# Substitutions in an antibody Fv against phasin

Target, phasin: MSTNSGPEAANDTRESAEKGIETARAAFSNLLSTARKVAEAVQTSTNTSQSTAGTAVNRGFDYAEQHIAATLDLAHKMVHAKDAKEAIGLQGEYMRSQIETLQAQAKELASLKPAPKG

Starting Fv, with VH and VL each numbered sequentially: VH: QVQLQQSGPRLVRPSQTLSLTCAISGDSISSSYAEWSWIRQSPSRGLEWLGRTGSRSFSGNEYAVSVKSRITVNPDTSRNQFTLQLNSVTPEDTALYYCARSRAGDLRGVFDYWGQGTLVTVSS VL: QSALTQPASVSGSPGQSITISCTGTSSDVGSFYSVTWYQQHPDKAPKVLLYYVTGRASGVSSRFSGSKSGNTASLTISGLQAEDQADYHCSSLARYYIYVFGGGTKLTVL

Co-folded model of the target and the binder:
Amino acid sequence: MSTNSGPEAANDTRESAEKGIETARAAFSNLLSTARKVAEAVQTSTNTSQSTAGTAVNRGFDYAEQHIAATLDLAHKMVHAKDAKEAIGLQGEYMRSQIETLQAQAKELASLKPAPKG
Amino acid sequence: QVQLQQSGPRLVRPSQTLSLTCAISGDSISSSYAEWSWIRQSPSRGLEWLGRTGSRSFSGNEYAVSVKSRITVNPDTSRNQFTLQLNSVTPEDTALYYCARSRAGDLRGVFDYWGQGTLVTVSS
Amino acid sequence: QSALTQPASVSGSPGQSITISCTGTSSDVGSFYSVTWYQQHPDKAPKVLLYYVTGRASGVSSRFSGSKSGNTASLTISGLQAEDQADYHCSSLARYYIYVFGGGTKLTVL
């Protein structure tokens, strides 16, 4: 973009990228909401909504939403990064956040050790 | 069931700090899939989201712009609760305050569990 | 001063249909983000009525329906009943994961 631009062209590009990110968020939310409803219907018809397996499936959807959201949040913040130093800093914050999230998720899943079969 | 129980003073003098507590039962403040917010309802009958539990730098803005310079929302994992601190209050901060839960990353924007509400008056 | 604009009041007779509007901007209601409607009776916390793509919350009557066009969302209540008399709030998840609310609409059932 070195040939073209005053601040207005850069702002238009950022606004367009931001709208693309927001569109992707909506699309993933719709997909996941639909998948959850299907999973809930199966769990209801098989009476497994309270089982360890049913709970694990529901947590999988929660975790997928969290990771998708974090990835899109990084993309959003990178669109507004002023320089390479800020961009590198954002990536470091993202990696630290994802490690903490994965650790919390692993701990939560481990706490689901098998319940008695009923 | 998830339940949110609020506590805190109902009268605060101008320039002081408003502090409220929301105790959680039936869920954990540390749940990776939940976010915990403060919302108030002002004399104009409008609901206003104030902020949510901190520490997730990639969840977007943690506080509403209107109060960002004065607000802190802190989790307390040992007591399974979270707090609102709003500094330098004025009579315009008089409102009915609620705590509420939403799902992390959930683009539906739904607060599915609410506390009972605390009417806080800011007056001399 | 609310971020979303709702009429202050709406009235209707039992059995009629009414519609409550909620107007925002392209950054909230007009985006692909969800719009949520809450019902609030006196001295109670808001209760979810509708959420994204017109989904009804558990236990909510099919008399409540929602739609969105451009920057305006609408809540329609058909077959009005006395118990529908309450305050109604719209909300949207806006850009940067902030929540914005309308000023609320008082529905009176005459």
């Amino acid at each position: 973009m070195s040939t073209n631009s005053g601040p207005e062209a850069a702002n238009d590009t950022r606004e367009s990228a931001e709208k693309g990110i927001e569109t992707a968020r909506a699309a993933f939310s719709n997909l996941l909401s639909t998948a959850r409803k299907v999973a809930e219907a199966v769990q209801t018809s098989t009476n497994t909504s309270q089982s360890t397996a049913g709970t694990a499936v529901n947590r999988g959807f929660d975790y997928a939403e969290q990771h998708i959201a974090a990835t899109l949040d990084l993309a959003h913040k990178m669109v507004h990064a002023k320089d390479a130093k800020e961009a590198i800093g954002l990536q470091g914050e993202y990696m630290r956040s994802q490690i903490e999230t994965l650790q919390a998720q692993a701990k939560e899943l481990a706490s689901l050790k098998p319940a008695p079969k009923g | 069931q998830v339940q949110l129980q609020q506590s805190g003073p109902r009268l605060v003098r101008p320039s002081q700090t408003l502090s409220l507590t929301c105790a959680i039962s039936g869920d954990s403040i540390s749940s990776s899939y939940a976010e915990w917010s403060w919302i108030r309802q002002s004399p104009s009958r409008g609901l206003e989201w104030l902020g949510r539990t901190g520490s997730r730098s990639f969840s977007g803005n943690e506080y509403a712009v209107s109060v960002k310079s004065r607000i802190t929302v802190n989790p307390d994992t040992s007591r399974n609760q979270f707090t609102l601190q709003l500094n330098s209050v004025t009579p315009e901060d008089t409102a009915l305050y609620y705590c509420a839960r939403s799902r992390a990353g959930d683009l539906r924007g739904v607060f599915d569990y609410w506390g009972q509400g605390t009417l806080v008056t800011v007056s001399s | 001063q609310s971020a979303l604009t709702q009429p202050a009041s709406v009235s209707g007779s039992p059995g009629q249909s009414i519609t409550i509007s909620c107007t925002g901007t392209s950054s909230d209601v007009g985006s692909f983000y969800s719009v949520t409607w809450y019902q609030q009776h006196p001295d109670k916390a808001p209760k979810v009525l509708l959420y994204y793509v017109t989904g009804r919350a558990s236990g909510v009557s099919s008399r409540f329906s929602g739609s969105k066009s451009g920057n305006t969302a609408s809540l329609t209540i058909s077959g009005l009943q006395a118990e529908d008399q309450a305050d109604y709030h719209c909300s949207s998840l806006a850009r940067y994961y902030i929540y914005v609310f309308g000023g609320g609409t008082k529905l009176t059932v005459l």

All structures and binding effects described here were predicted by computation, and none was measured in a laboratory.

## 1. VH S57E

VH S57E was predicted to make a poorer binder than the baseline, which was the starting Fv. This CDR-H2 serine had no steady target contact, and the glutamate design could not be placed reliably on phasin, so the contacts did not explain the loss.

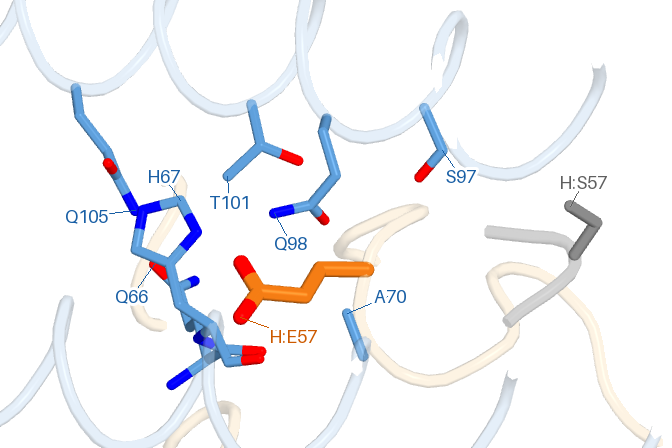
VH S57E overlaid on the baseline pose, with the old side chain gray, the new one orange and target residues, including Q66, A70 and S97, blue. These views use one predicted model apiece and draw its polar contacts as dashes; some don't hold up in repeat predictions, and the text doesn't count them.

## 2. VH R103D

VH R103D was of interest because it impaired predicted binding. The CDR-H3 arginine had formed a salt bridge with target D62, although it also lay near the like charge of target R36. No dependable pose emerged for the aspartate design. Reversing the charge plausibly turned attraction to D62 into repulsion, outweighing any relief near R36.

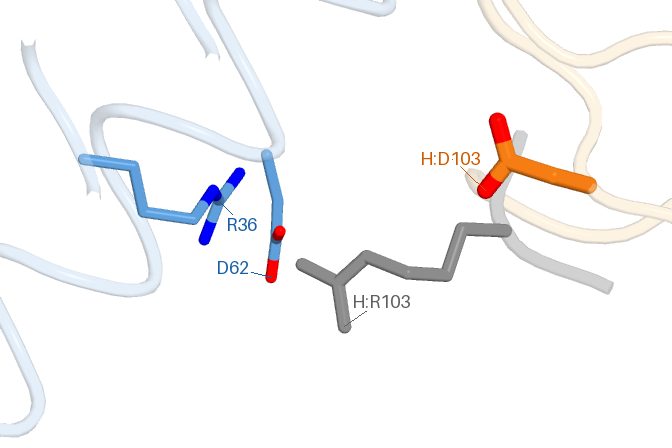
VH R103D with target R36 and D62.

## 3. VH Y33F + VH F58G

The main finding for VH Y33F + VH F58G was a weaker predicted interaction. In CDR-H1, Y33 had hydrogen-bonded to target R59 and rested against R59, D62 and E108. In CDR-H2, F58 had covered target D73, L74, K77, E93 and Y94. The new binding geometry was uncertain, and the loss could not be assigned to either substitution.

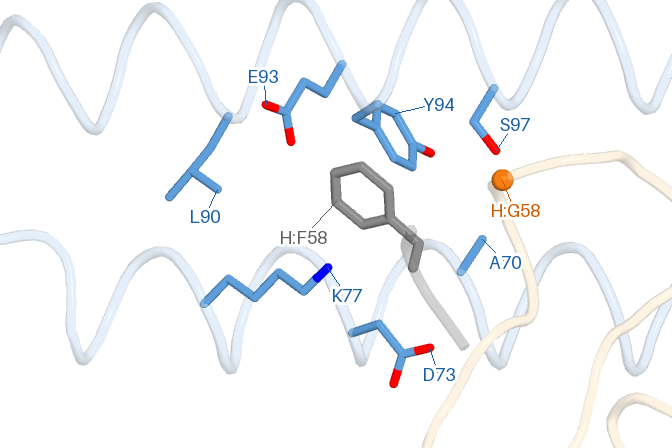
VH F58G overlaid on the baseline pose, with target D73, K77, E93 and Y94.

## 4. VH F58E

For VH F58E, the computed outcome was a binder likely looser than the baseline. The design had no reliable pose, but the surface that the phenylalanine had occupied included target D73 and E93, which would be expected to repel a glutamate. The starting Fv remained the baseline.

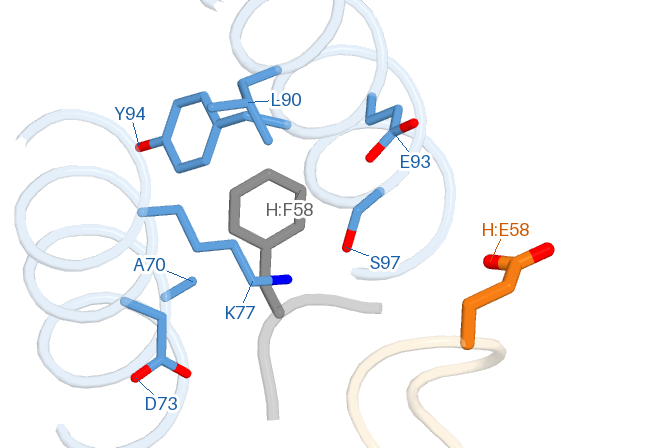
VH F58E overlaid on the baseline pose, with target D73, K77, E93 and Y94.

## 5. VL T54D

Relative to the baseline, VL T54D was predicted to bind better. Neither threonine nor aspartate made a steady target contact at this CDR-L2 position, although VH L107 gained packing against target F28. Attraction to nearby target K37 may have contributed, but these contacts did not establish it. The design became the baseline.

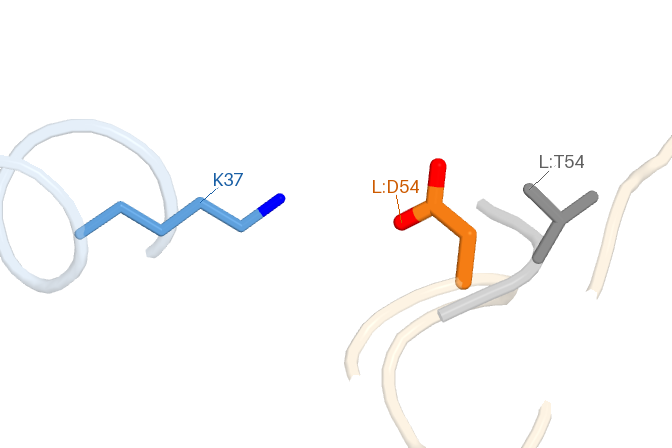
VL T54D with target K37.

## 6. VH S59K + VH L107T

VH S59K + VH L107T was modelled as a poorer binder than the baseline. In CDR-H2, S59 had hydrogen-bonded to target D73, whereas lysine only grazed D73 and K77. In CDR-H3, L107 had lain against target R25, F28 and S29, whereas the shorter, more polar threonine held no steady contact. VL Y52 also left target N30. Any of these losses could have mattered, and removal of a like-charge pairing between VH D106 and target E65 evidently did not compensate.

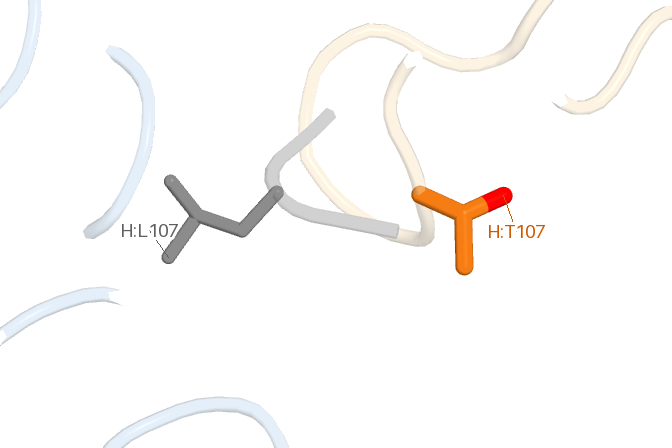
VH L107T with the baseline binder overlaid on the new pose and no target residue near enough to draw.

## 7. VH R56Y

VH R56Y merited attention because it reduced predicted binding. The CDR-H2 arginine had only brushed target S97 and T101, and tyrosine made similarly marginal contact with target E100. Elsewhere, VH R103 no longer lay near the like charge of target R36. These changes offered no clear explanation, and the baseline was retained.

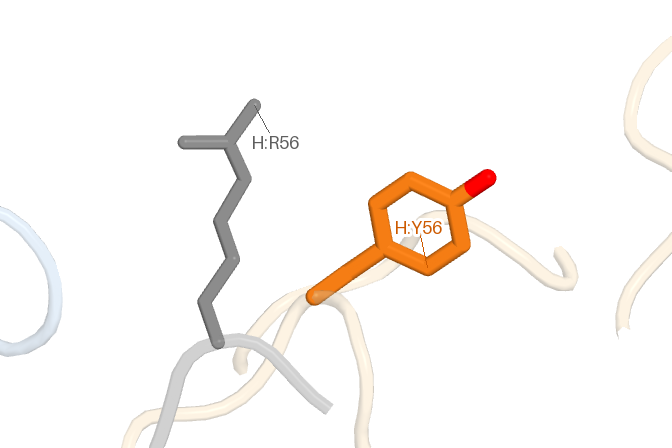
VH R56Y with the baseline binder overlaid on the new pose and no target residue within drawing range.

## 8. VH S31M + VL Y96L

The main finding for VH S31M + VL Y96L was an essentially unchanged predicted interaction. In CDR-H1, methionine packed against target E108, which serine had hardly reached. In CDR-L3, leucine gave up the tyrosine's hydrogen bond and packing with target H76 and only skimmed R25, A69, L72 and D73. VH R103 gained packing against target D62, while VH L107 exchanged contact with target F28 for a backbone hydrogen bond to E65. Gains and losses may have cancelled, and neither substitution was kept.

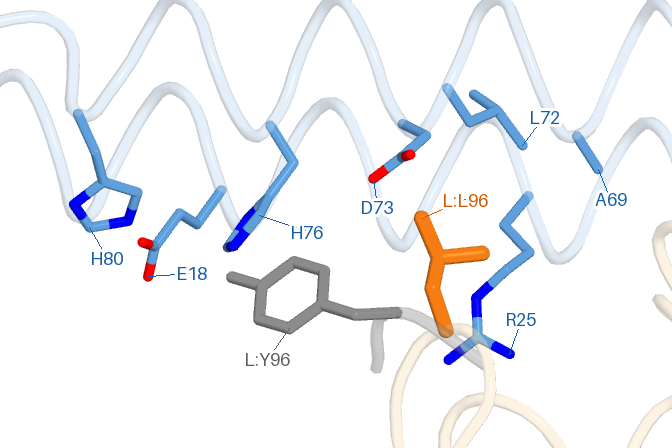
VL Y96L with target R25, A69, L72, D73 and H76.

## 9. VH R56Y + VH G105T

For VH R56Y + VH G105T, the predicted outcome was a binder much looser than the baseline. VH R56 had lightly touched target S97 and T101, and G105 in CDR-H3 had sat just within reach of target E65, Q66 and A69. The design could not be positioned with confidence. Because R56Y alone had cost less, G105T probably added to the loss, perhaps by crowding the target helix or restricting the loop's backbone.

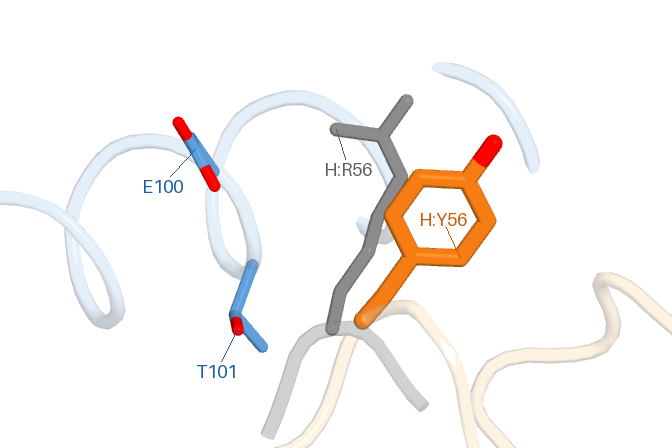
VH R56Y overlaid on the baseline pose, with target E100 and T101.

## 10. VH S32L

Relative to the baseline, VH S32L was predicted to bind worse. The CDR-H1 serine had made backbone hydrogen bonds to target Q66 and E108 and a side-chain bond to E108. Leucine kept the Q66 bond and packed against target A104. VL R95 and Y97 gained contacts, but VH A104 lost target Q66 and VL Y52 lost target N30. The larger side chain may have disturbed the fit around Q66, and it was not kept.

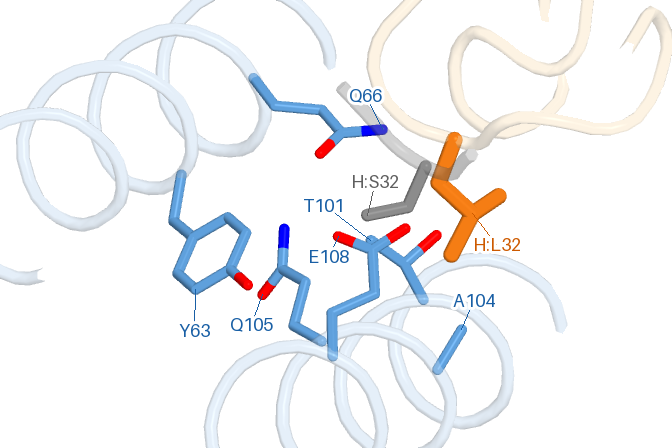
VH S32L with target Q66, A104 and E108.

## 11. VH F58W + VL Y33R

VH F58W + VL Y33R was computed to give a poorer binder than the baseline. Tryptophan covered nearly the same surface as phenylalanine, adding target L90 and dropping S97. In CDR-L1, Y33 had leaned on target R25, whereas arginine made no steady contact, possibly because the like charges repelled. VL Y52 also lost target N30. The two effects were not separated, and the baseline still carried only VL T54D.

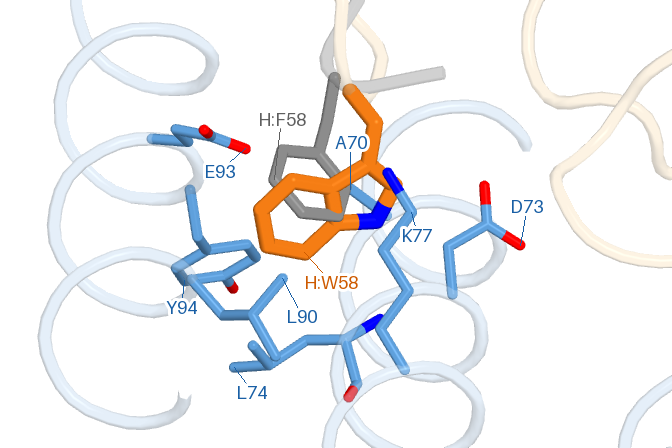
VH F58W with target D73, L74, K77, L90, E93 and Y94.

## 12. VH Y33F

VH Y33F was of interest because it improved predicted binding. Tyrosine had hydrogen-bonded to target R59 and packed against R59 and E108, whereas phenylalanine settled against target Y63, A104, Q105 and E108. Removing the hydroxyl plausibly freed the ring to occupy a less charged patch.

Elsewhere, VH R103 gained packing with target D62, VL Y97 with target R25, and VL Y52 formed a hydrogen bond to target E65. VH S32 lost its bonds to target E108, suggesting that they were dispensable, and VH L107 left target F28. The substitution joined VL T54D in the baseline.

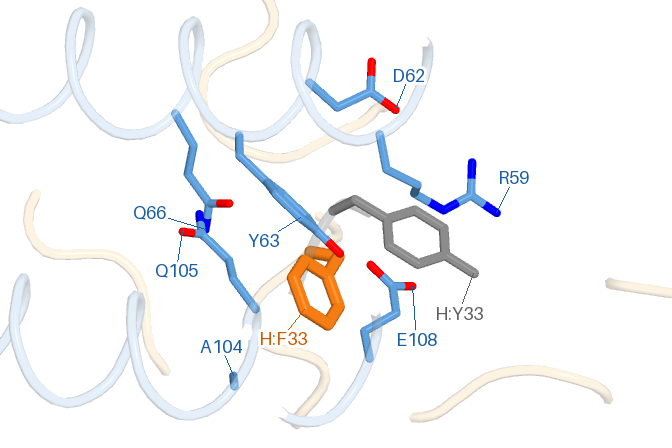
VH Y33F with target R59, Y63, A104, Q105 and E108.

## 13. VL D54S

The main finding for VL D54S was a weaker predicted interaction. In this baseline, the aspartate formed a salt bridge with target K37, which the neutral serine scarcely contacted. Together with the earlier advantage over threonine, this suggested that the position benefited from negative charge. Aspartate was retained.

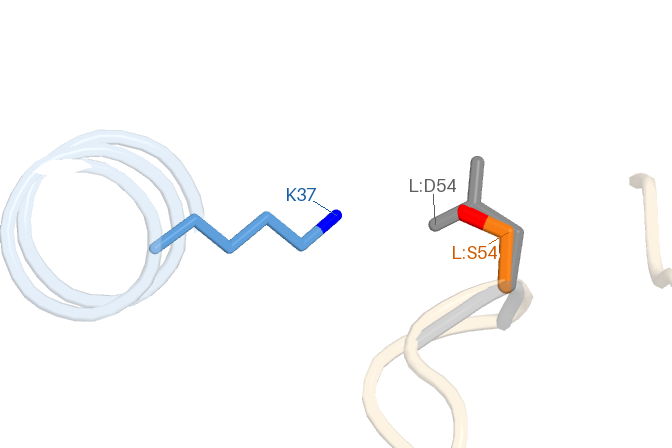
VL D54S with target K37, the baseline binder overlaid on the new pose.

## 14. VH F33S + VH G105N

For VH F33S + VH G105N, the modelled outcome was a binder far looser than the baseline. Serine removed the ring that had met target Y63, A104, Q105 and E108, while asparagine added bulk beside target E65, Q66 and A69. No trustworthy pose was obtained, and either lost packing or crowding could have been responsible.

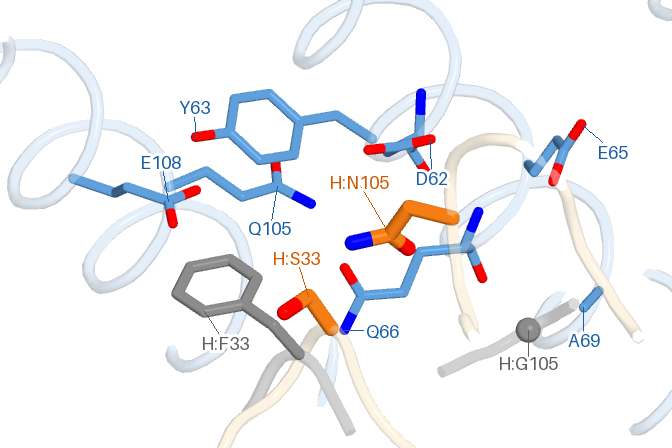
VH F33S + VH G105N overlaid on the baseline pose, with target Y63, E65, Q66, A69, Q105 and E108.

## 15. VH F58G + VH R108Y

Relative to the baseline, VH F58G + VH R108Y was predicted to bind better. In CDR-H3, R108 had faced the like charge of target R36, whereas tyrosine packed against target S29, S33 and E65 and hydrogen-bonded to E65. Glycine gave up the broad packing of VH F58 and its backbone hydrogen bond to target K77, keeping only faint contact with E93 and S97.

Neighbouring CDR-H2 residues engaged instead: VH S55 hydrogen-bonded to target K77, and VH R56 packed against target A69 and D73. VL Y52 lost its bond to target E65, and VL Y97 left target A69. Relieved repulsion and a reseated loop could both have helped, but neither substitution was tested alone. Both entered the baseline.

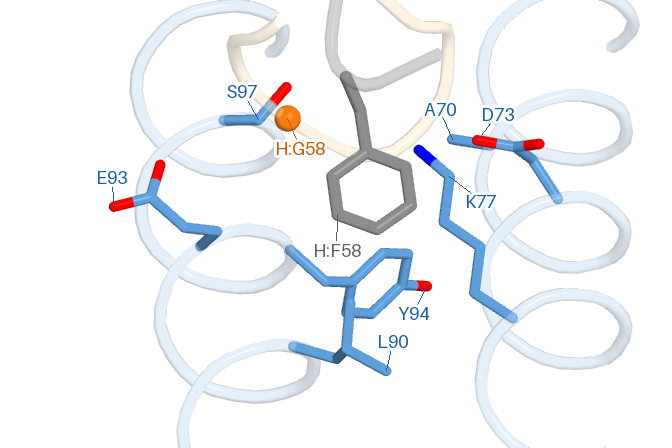
VH F58G with target D73, K77, E93, Y94 and S97.

## 16. VH F33H

VH F33H was predicted to make a far poorer binder than the baseline. Phenylalanine had packed against target Y63, A104, Q105 and E108, whereas histidine only grazed R59 and E108. The binder shifted on the target, and VH R103 lost its packing against target D62. The smaller, more polar ring apparently could not hold this patch, and phenylalanine was retained.

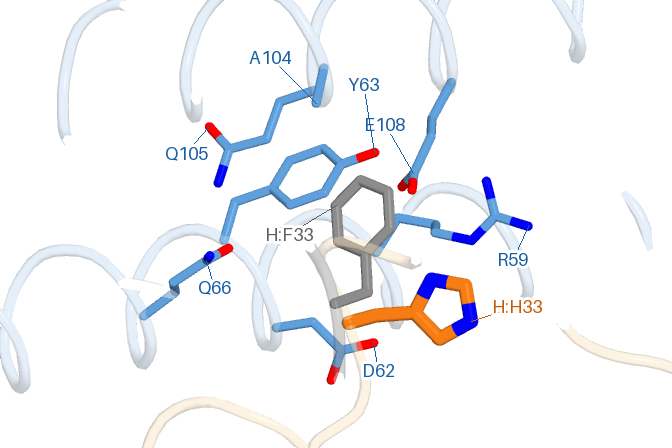
VH F33H with target R59, Y63, A104, Q105 and E108.

## 17. VL Y96T

VL Y96T merited attention because it left predicted binding about the same. Tyrosine had rested against target E18 and made a backbone hydrogen bond to E22, whereas threonine only brushed target I21 and R25. VL Y97 also lost its packing against R25. These contacts seemingly contributed little on balance, and the baseline was unchanged.

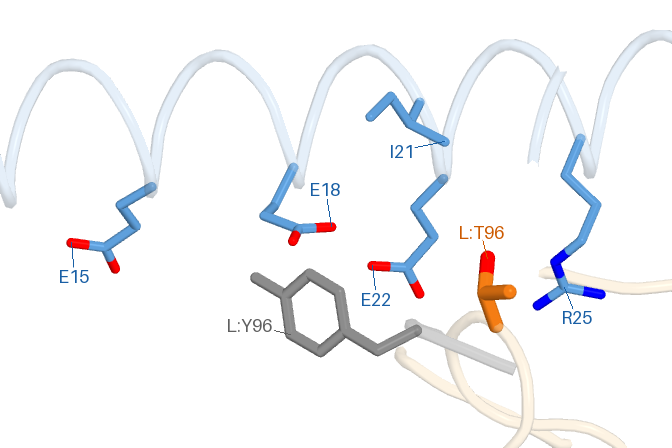
VL Y96T with target E18, I21, E22 and R25.

## Overall result and target preferences

Design 15 ranked best, carrying VH Y33F + VH F58G + VH R108Y + VL T54D. Its predicted binding was far better than that of the starting Fv, and its interface was modelled with moderate confidence.

Final Fv: VH: QVQLQQSGPRLVRPSQTLSLTCAISGDSISSSFAEWSWIRQSPSRGLEWLGRTGSRSGSGNEYAVSVKSRITVNPDTSRNQFTLQLNSVTPEDTALYYCARSRAGDLYGVFDYWGQGTLVTVSS VL: QSALTQPASVSGSPGQSITISCTGTSSDVGSFYSVTWYQQHPDKAPKVLLYYVDGRASGVSSRFSGSKSGNTASLTISGLQAEDQADYHCSSLARYYIYVFGGGTKLTVL

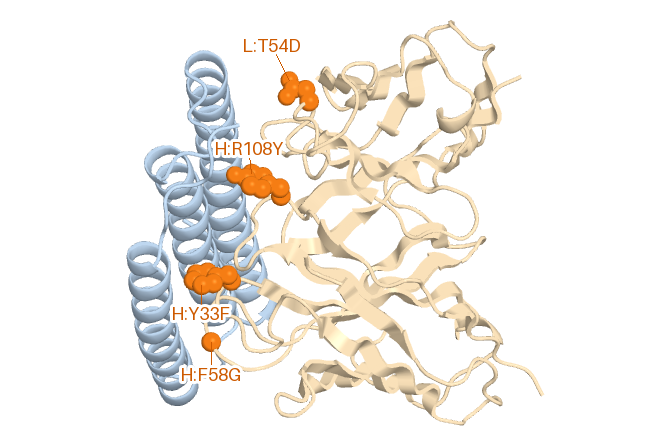
The whole final complex, with the target pale blue, the binder pale orange and side chains that differ from the start as orange spheres.

The predictions favored a nonpolar aromatic ring at VH 33 against target Y63, A104, Q105 and E108, an acid at VL 54 opposite target K37, and arginine at VH 103, which in the final model bridged to target D62 and E65. Single substitutions supported each of these, as well as serine at VH 32 and VH 57 and arginine at VH 56. The last two lay against the helix around target D73, with VH S57 hydrogen-bonding to target D73, K77 and Y94.

Evidence from paired substitutions was less direct. It favored tyrosine at VH 108, beside target S29, S33 and E65, together with glycine at VH 58, although that glycine had also appeared in a design predicted to be weaker. It also supported keeping glycine at VH 105, leucine at VH 107, serine at VH 59 and tyrosine at VL 33. VL 96 appeared tolerant of smaller side chains.

The predictions disfavored acids at VH 57, VH 58 and VH 103, histidine or serine at VH 33, leucine at VH 32, loss of charge at VL 54 and, probably, added bulk at VH 105.